Mutating a nanobody against an exodeoxyribonuclease

The target is an exodeoxyribonuclease: MRVISLNVNGIRSAERKGFFPWMQQQNADVICLQETKAQINQLSEDPFFPKNYHCFYHDAEKKGYSGVAVFCKTKPDNVISGIGRVDFDAEGRFIEAQFGNLSVISLYLPSGSSGEERQNFKFSFLDYFAPLLQERGQDGRNYIICGDWNIAHKAIDLKNWRGNQKNSGFLPEERAWMDTLFAEDQWIDAFRVVNQEADQYTWWSNRGQAWAKNVGWRIDYQVVSTALKDKIIGTSIYKDERFSDHAPLIVDYDL

The starting binder is a nanobody: DVQLVESGGGLVQAGGSLRLSCAASGFTFGTQPMYWGRQAPGKGREWVSGITPSGLITAYASSVKGRFTISRDNAKNTLYLQMNNLKPEDTALYYCARSKVKTRGGRDYWGQGTQVTVSS

Predicted complex (target, then binder):
Amino acid sequence: MRVISLNVNGIRSAERKGFFPWMQQQNADVICLQETKAQINQLSEDPFFPKNYHCFYHDAEKKGYSGVAVFCKTKPDNVISGIGRVDFDAEGRFIEAQFGNLSVISLYLPSGSSGEERQNFKFSFLDYFAPLLQERGQDGRNYIICGDWNIAHKAIDLKNWRGNQKNSGFLPEERAWMDTLFAEDQWIDAFRVVNQEADQYTWWSNRGQAWAKNVGWRIDYQVVSTALKDKIIGTSIYKDERFSDHAPLIVDYDL
Amino acid sequence: DVQLVESGGGLVQAGGSLRLSCAASGFTFGTQPMYWGRQAPGKGREWVSGITPSGLITAYASSVKGRFTISRDNAKNTLYLQMNNLKPEDTALYYCARSKVKTRGGRDYWGQGTQVTVSS
């Protein structure tokens, strides 16, 4: 089972950059997209609803902002949008597709980089989301939680870790939240099961020559249930083409 | 067809209590986050409370926090709102809803609502 996660930084922009032809060539079973930046009524069925996929979007109320999607080769048994809190759900940050005992989720965790108010919103989201994840870890289901988590877990997960310890995405509180998430293999960072190398990133700033110099952050994850740890066949970060300031995270599962 | 049917509204004096119910059918209720909203006369819709599929995690608008309690019974496909210490500003049409999911022809699902009137 192949699962792809990508923050598209505007799905219409990613379309112009060749995302959809590339996506078709991957023959993935599920594609999780974040930051679609579109109201669903503004999207033509072609190419934004590929006919060989069952396509589901959760838009933000604010036009041109946020939004998530999940594209499924197999029709899901059920689809869930939102997490039960109006202020978070109004930003279109969560969509879940269910396939028997398996759920695949597209998550766009709030960014705190635009100021203190947005960082406080991010902390509020983290506080609300943590008990949801604890519940899901104990409900007898398996999960693949894809998306932009907007947190680099450890120093190995960003190039300039020393200089970013006071910046959103690498704050001590955010790193501790991720430590708690992964503690005792409660949840699994699928990429780090396969690849422990430095200089592995999923996002690069548009400032300077961050892409050319590989000055990046690993803020996109596939976070999976404990039972899936032994099912991870391989991982890759696709960097041969640029559809976004993020790169696609591809994970293959023995499912 | 998806249906949401609210009941339990009425006239109550300030400081009183009411319990609203929302009977759901036509979808898998136990897997969906659910919401209460209200609309006062001459005003737009206001979200009141939300609850996770399991019922273990709840959220409230600041205007009702500490006075209102959302709950659900997934075996009965029913959503509840216990409203205590009611105030005249709580007077509104109350309705339940589920989150919108866009597919082909996606739409919002709302109940018709139940009237709550709080006299001073």
């Amino acid at each position: 089972m192949r699962v792809i996660s990508l923050n598209v930084n505007g799905i219409r922009s990613a379309e112009r950059k060749g995302f959809f032809p590339w996506m078709q060539q991957q023959n993935a079973d599920v594609i999780c997209l974040q930051e679609t930046k579109a109201q669903i009524n503004q999207l033509s069925e072609d190419p934004f609803f590929p006919k060989n996929y069952h396509c589901f979007y959760h838009d933000a109320e604010k036009k041109g902002y946020s939004g998530v999607a999940v594209f499924c080769k197999t029709k899901p048994d059920n689809v869930i949008s939102g997490i039960g809190r109006v202020d978070f759900d109004a930003e279109g940050r969560f969509i879940e597709a269910q396939f028997g005992n398996l759920s695949v989720i597209s998550l766009y965790l709030p960014s705190g980089s635009s100021g203190e108010e947005r960082q406080n919103f991010k902390f509020s989201f983290l506080d609300y989301f943590a008990p949801l994840l604890q519940e899901r870890g104990q409900d007898g289901r398996n999960y693949i939680i894809c998306g932009d988590w907007n947190i680099a877990h450890k120093a190995i997960d960003l190039k300039n870790w020393r200089g970013n310890q006071k910046n959103s995405g690498f704050l001590p509180e955010e790193r501790a939240w991720m430590d708690t998430l992964f503690a005792e293999d409660q949840w699994i960072d699928a990429f780090r099961v396969v690849n422990q190398e430095a200089d592995q990133y999923t996002w690069w700033s548009n400032r300077g020559q961050a892409w050319a110099k590989n000055v990046g952050w690993r803020i996109d994850y596939q976070v999976v249930s404990t039972a899936l740890k032994d099912k991870i066949i391989g991982t890759s970060i696709y960097k041969d083409e640029r559809f976004s300031d993020h790169a696609p995270l591809i994970v293959d599962y023995d499912l | 067809d998806v249906q949401l049917v609210e009941s339990g509204g009425g006239l109550v004096q300030a400081g009183g209590s009411l319990r609203l119910s929302c009977a759901a059918s036509g979808f898998t209720f136990g897997t969906q986050p659910m919401y209460w909203g209200r609309q006062a006369p001459g005003k737009g819709r206001e979200w009141v409370s939300g609850i996770t599929p399991s019922g273990l995690i709840t959220a409230y608008a600041s205007s009702v926090k500490g006075r209102f309690t959302i709950s659900r019974d997934n075996a009965k496909n029913t959503l509840y709102l216990q409203m205590n210490n009611l105030k005249p500003e709580d007077t509104a049409l109350y309705y339940c809803a589920r989150s919108k999911v866009k597919t082909r022809g996606g739409r919002d699902y709302w109940g018709q609502g139940t009237q709550v009137t709080v006299s001073s």

Residues are numbered sequentially along each chain, without an antibody numbering scheme. Every structure and every judgment about binding here comes from computation, and none from experiment.

The site centers on a target strand, Asn78 to Ser81, and the following loop, Gly82 to Arg85. Beside them lie the helical residues Val86 and Asp89, and another helix presents Tyr128, Pro131, Leu132 and Glu135. Of the nanobody's three binding loops, CDR1 follows the strand and reaches Asp89, CDR2 meets the target loop and the Tyr128 helix, and CDR3 lies against Ser81 and the strand carrying Phe56 and Tyr57. Each mutant is made from the best design so far and compared with it.

We begin with G50L in CDR2, where the binder's Gly50 just grazes target Gly84. The mutant ranks far lower than the starting design, and its position on the target is uncertain. Glycine has no side chain, so leucine may demand room that is unavailable.

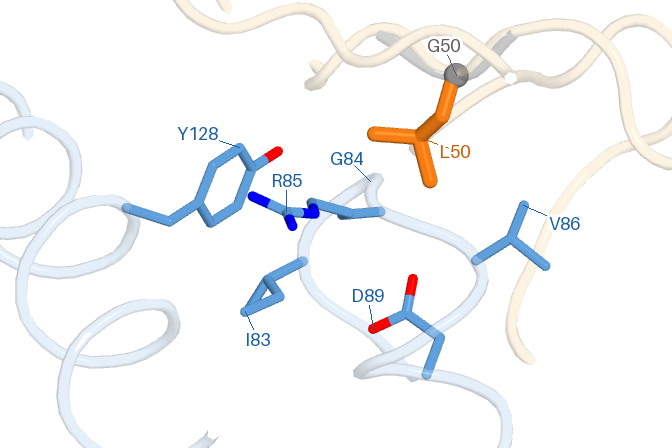
G50L overlaid on the earlier pose near target Gly84, Arg85 and Val86, with the old residue gray, the new one orange and the target blue. In every panel, a dashed line is a polar contact in that particular model; the description keeps to bonds found in a majority of the models.

G50S puts a small polar side chain at the same spot beside target Gly84. The calculation strongly disfavors it and yields no reliable complex. Serine is much smaller than leucine and chemically different, which suggests that even a little added volume is costly.

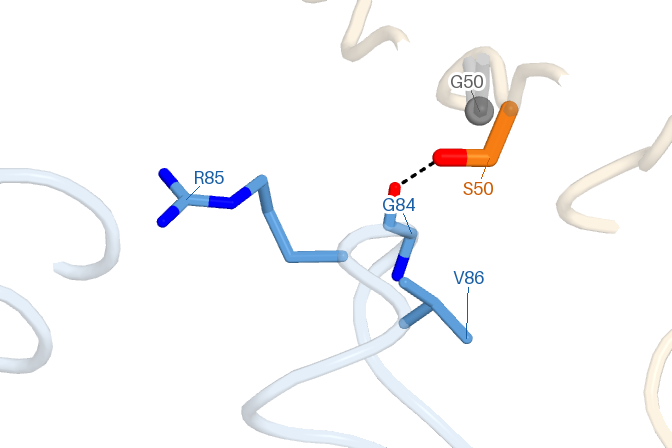
G50S beside target Gly84, Arg85 and Val86.

In CDR3, S99D replaces a serine that rests against target Ser81 and hydrogen bonds to its backbone. This is expected to reduce affinity greatly. The new contacts cannot be assigned, but aspartate normally cannot donate a hydrogen bond as serine does, and its charge may be expensive to bury.

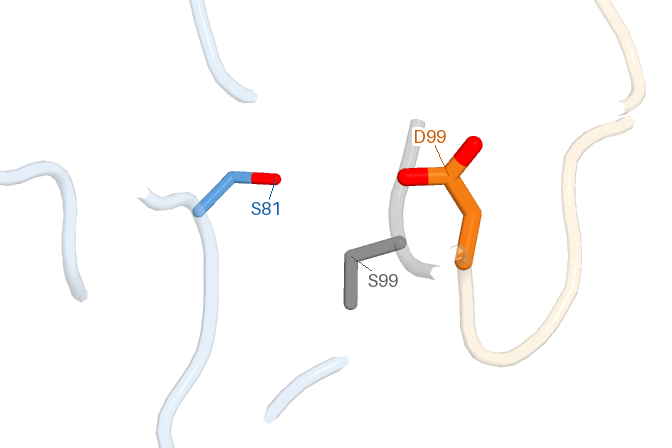
S99D overlaid on the earlier pose, with target Ser81.

Y35T changes CDR1's Tyr35, which lies against target Gly84 and Val86 and hydrogen bonds to Asp89. The mutation is predicted to be very harmful, leaving no clear binding arrangement. Threonine keeps a hydroxyl but probably lacks the reach and broad surface of the tyrosine ring.

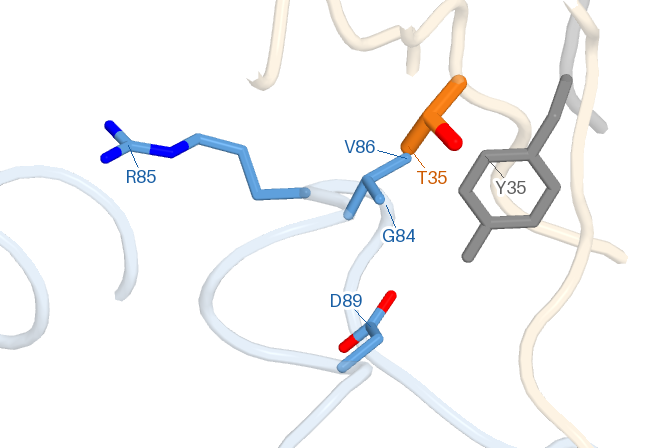
Y35T with target Gly84, Val86 and Asp89.

V101I enlarges a CDR3 valine that touches target Val79 and Ser81. It is predicted to be harmless, ranking about level, and is not carried forward. Ile101 retains Val79 but not Ser81, and the binder's Leu56 loses contact with target Glu135. These contacts seem to allow some latitude.

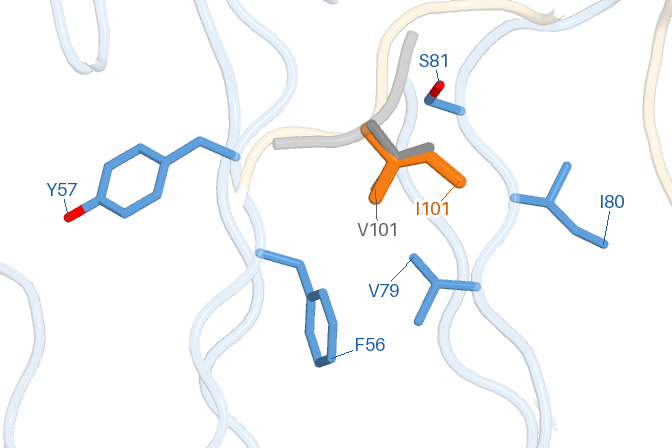
V101I among target Phe56, Tyr57, Val79 and Ser81.

The next mutant combines Y35A with A59Y. The binder's Tyr35 engages target Gly84, Val86 and Asp89, while Ala59 in CDR2 touches target Arg85. The pair ranks lower and cannot be placed with confidence. Losing the ring at position 35 is a plausible cause, though this mutant alone cannot separate the two mutations.

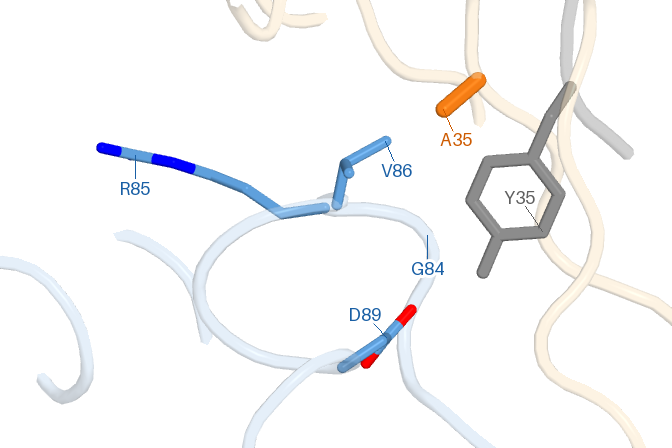
Y35A from the double mutant, with target Gly84, Val86 and Asp89.

Q32L and Y35E together alter that same tyrosine and CDR1's Gln32, which hydrogen bonds to target Asn78 and the backbone of Val79. The combination is strongly disfavored by the calculation, with no dependable structure to inspect. Leucine's side chain cannot make those bonds, and glutamate may repel target Asp89. Either could contribute.

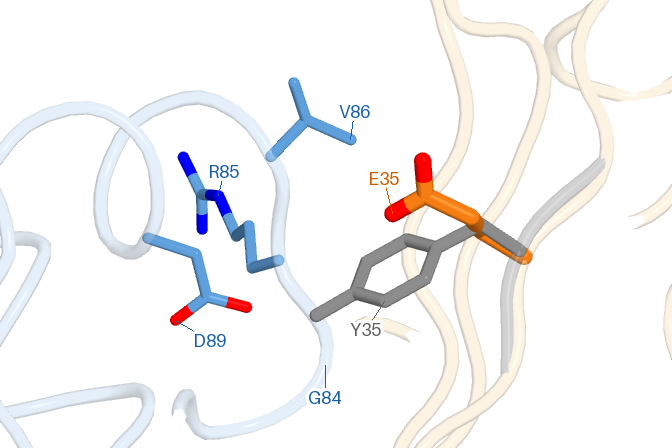
Y35E from the double mutant, overlaid on the earlier pose near target Val86 and Asp89.

Y35W offers target Gly84, Val86 and Asp89 a larger aromatic ring in place of tyrosine. It ranks far lower, and the binding geometry is unresolved. Aromatic character alone appears insufficient: the site probably depends on tyrosine's particular shape and terminal hydroxyl.

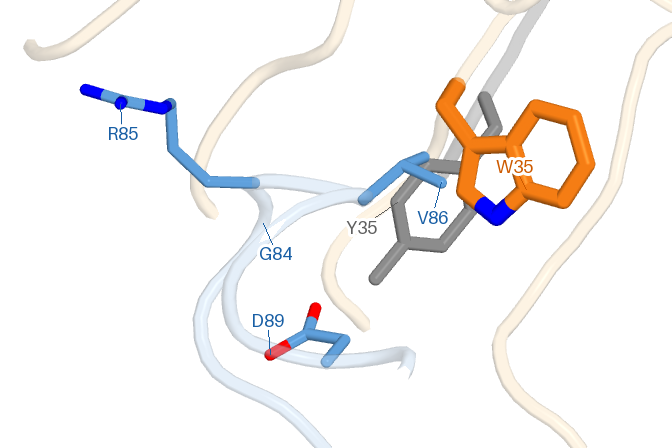
Y35W facing target Gly84, Val86 and Asp89.

G50A adds just a methyl group to the binder glycine bordering target Gly84. A large reduction in affinity is expected, and no trustworthy complex emerges. With alanine, serine and leucine all faring alike, the position likely needs either glycine's tiny size or its freedom of backbone conformation.

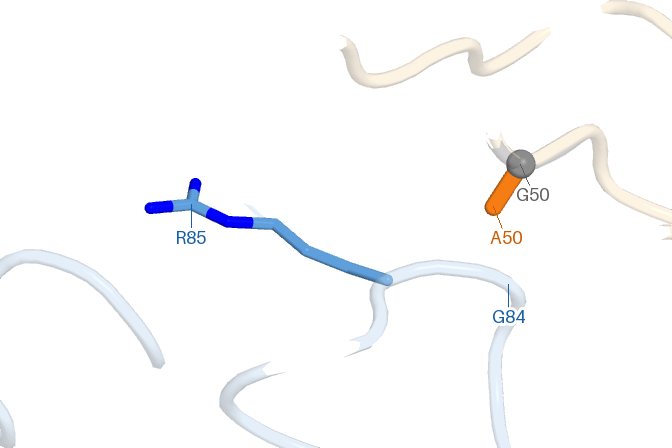
G50A overlaid on the earlier pose beside target Gly84 and Arg85.

K100V replaces a CDR3 lysine whose backbone hydrogen bonds to target Ser81. The mutation is predicted to be helpful, and this mutant becomes the best design so far. Val100 has no consistent target contact in this model. The binder's Leu56 also loses its packing against target Glu135, as does Lys102 against target Ile40. The contacts do not explain the gain.

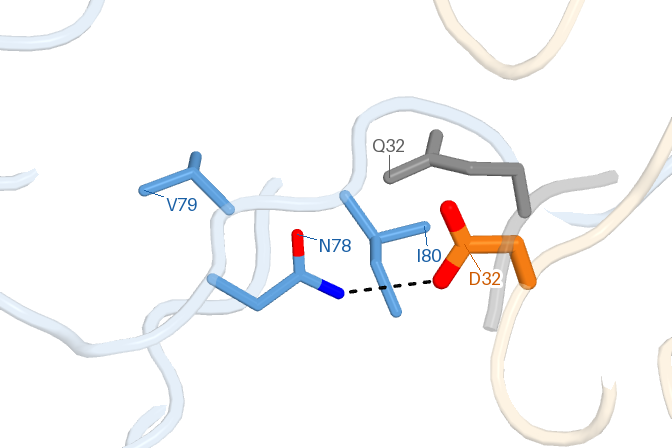
K100V near target Ser81.

With Val100 in place, A59Y is tried alone, enlarging the alanine that touches target Arg85. The mutant ranks higher and is carried forward. Tyr59 lies against both Arg85 and Val86 of the target, so broader coverage of this surface is the likely benefit. This also points to Y35A as the liability in the earlier pairing, although the background differs.

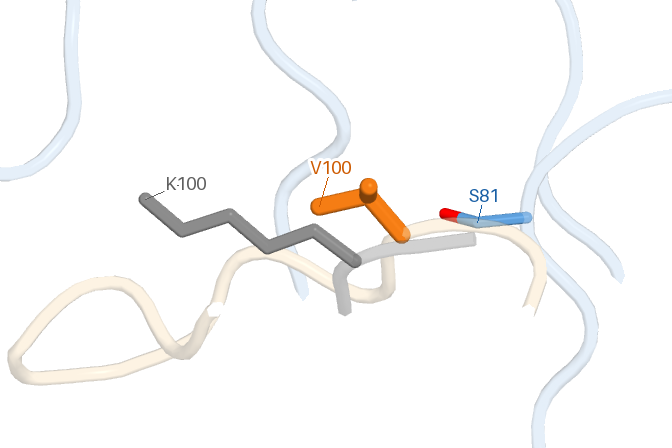
K100V, the mutation in this mutant's parent, near target Ser81.



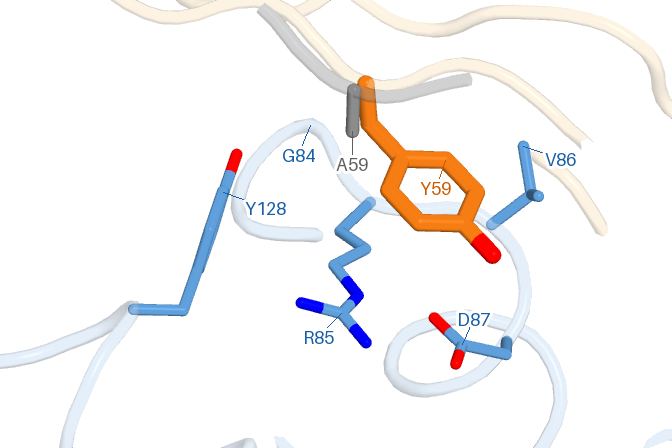
A59Y alongside target Arg85, Val86 and Asp87.

Y59L exchanges that new ring, resting on target Arg85 and Val86, for a branched aliphatic side chain. The calculation strongly disfavors it and cannot settle on a placement, so Tyr59 stays. Since the original alanine supported a defined complex, leucine may fit awkwardly here as well as giving up the ring's flat surface.

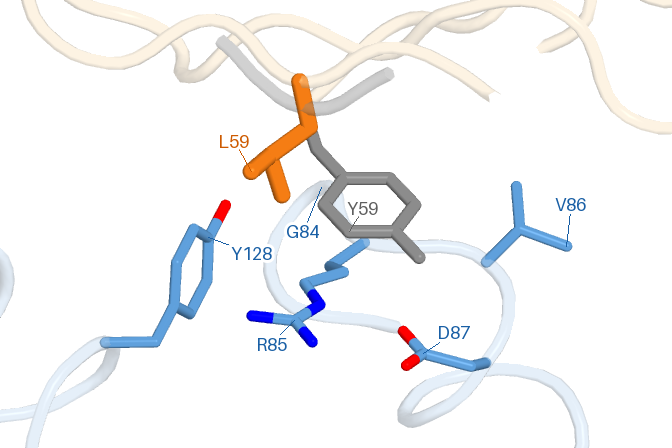
Y59L alongside target Arg85, Val86 and Asp87.

I51P and S54R come together in CDR2. Ile51 shares a backbone-to-backbone hydrogen bond with target Gly84, and Ser54 hydrogen bonds to target Glu135. The pair is predicted to be very harmful, and its contacts are uncertain. Proline lacks an amide hydrogen and constrains the backbone, while arginine may be too bulky despite its complementary charge. Neither can be singled out.

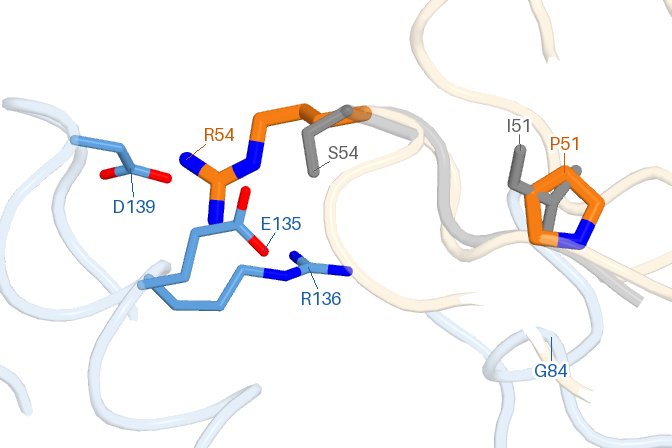
S54R and I51P overlaid on the earlier pose, with target Gly84, Glu135, Arg136 and Asp139.

I57V shortens a CDR2 isoleucine that sits against target Tyr128, Pro131 and Leu132. It is expected to reduce affinity. Val57 reaches only Tyr128, suggesting that the shorter side chain leaves this hydrophobic patch less well covered.

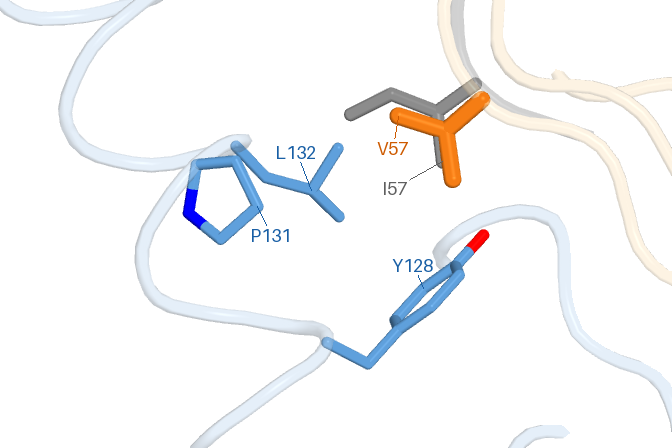
I57V against target Tyr128, Pro131 and Leu132.

I57L reshapes the side chain on that same patch, and K102Q accompanies it, replacing a CDR3 lysine that now only brushes target Ile40. Favored by the calculation, this mutant becomes the best design so far. Leu57 contacts target Tyr128 and Leu132, while its neighbor Leu56 picks up target Pro131 and Glu135. Gln102 has no persistent partner, and the binder's Val101 loses a contact with target Glu61. The adjacent leucines may cover the helix better, but neither mutation is tested alone, so the credit stays with the pair.

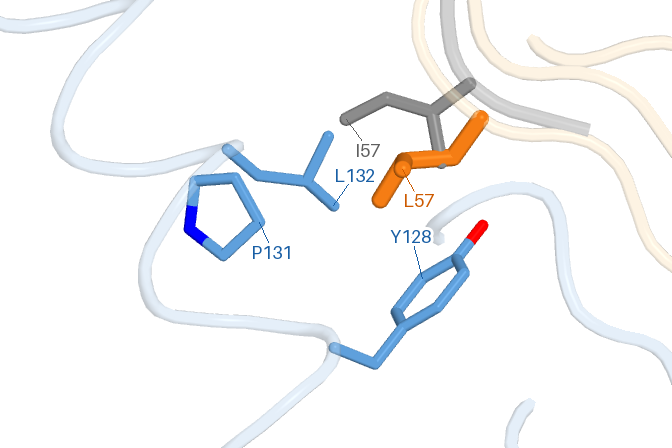
I57L from the double mutant, against target Tyr128, Pro131 and Leu132.

Q32K and Y35K put two lysines into CDR1. Here Gln32 hydrogen bonds to target Asn78 and the Val79 backbone and touches Ile80. Tyr35 lies against target Gly84, Val86 and Asp89, with hydrogen bonds to Asp89 and the Gly84 backbone. The mutant ranks far lower and has no well-defined complex. Any attraction to Asp89 apparently cannot replace these fitted interactions, though the two effects are not separated.

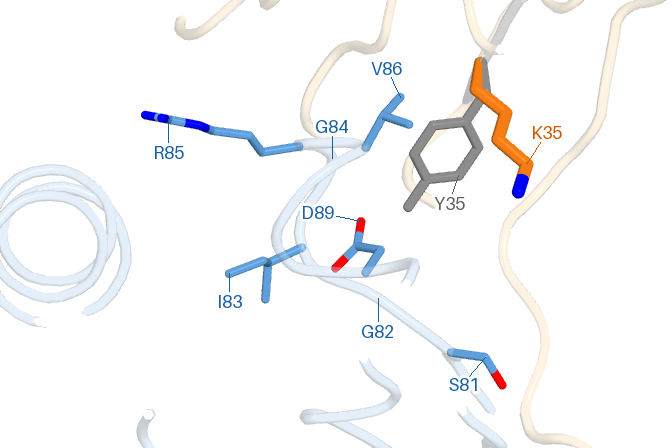
Y35K from the double mutant, overlaid on the earlier pose near target Gly84, Val86 and Asp89.

The best design overall carries I57L, A59Y, K100V and K102Q. It ranks far higher than the start, and its interface is predicted with confidence. In this model, Val100 does contact the target, at Val86, Asp89 and Ala90, and the binder's framework Arg45 forms a salt bridge with target Glu61.

Its sequence is: DVQLVESGGGLVQAGGSLRLSCAASGFTFGTQPMYWGRQAPGKGREWVSGITPSGLLTYYASSVKGRFTISRDNAKNTLYLQMNNLKPEDTALYYCARSVVQTRGGRDYWGQGTQVTVSS

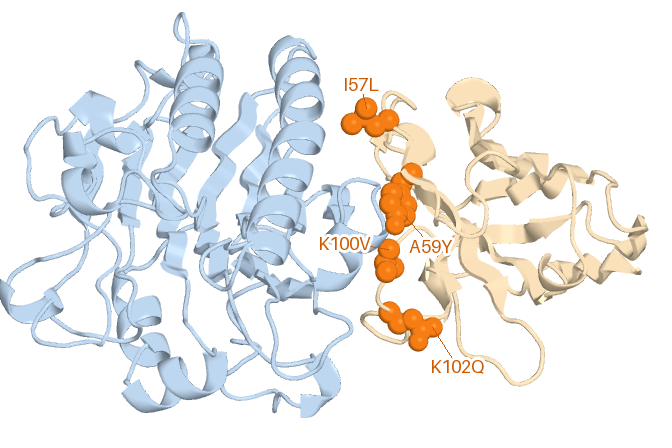
The final complex, with the target pale blue, the binder pale orange and side chains that differ from the start as orange spheres.

The predictions favor a binder that fits closely around target Gly84 to Asp89. That means Tyr35 for packing and hydrogen bonding, glycine at position 50, and tyrosine at position 59 across target Arg85 and Val86. They also favor the neutral hydrogen bonding of Gln32 and Ser99 along the target strand, and valine over lysine at position 100. Against the Tyr128 helix, binder position 57 does best with a hydrophobic side chain larger than valine, with leucine favored in the company of Gln102. Position 101 accepts valine or isoleucine.

The predictions argue against adding a side chain at position 50, replacing Tyr35, placing aspartate at position 32 or 99, using leucine at position 59, or combining Pro51 with Arg54.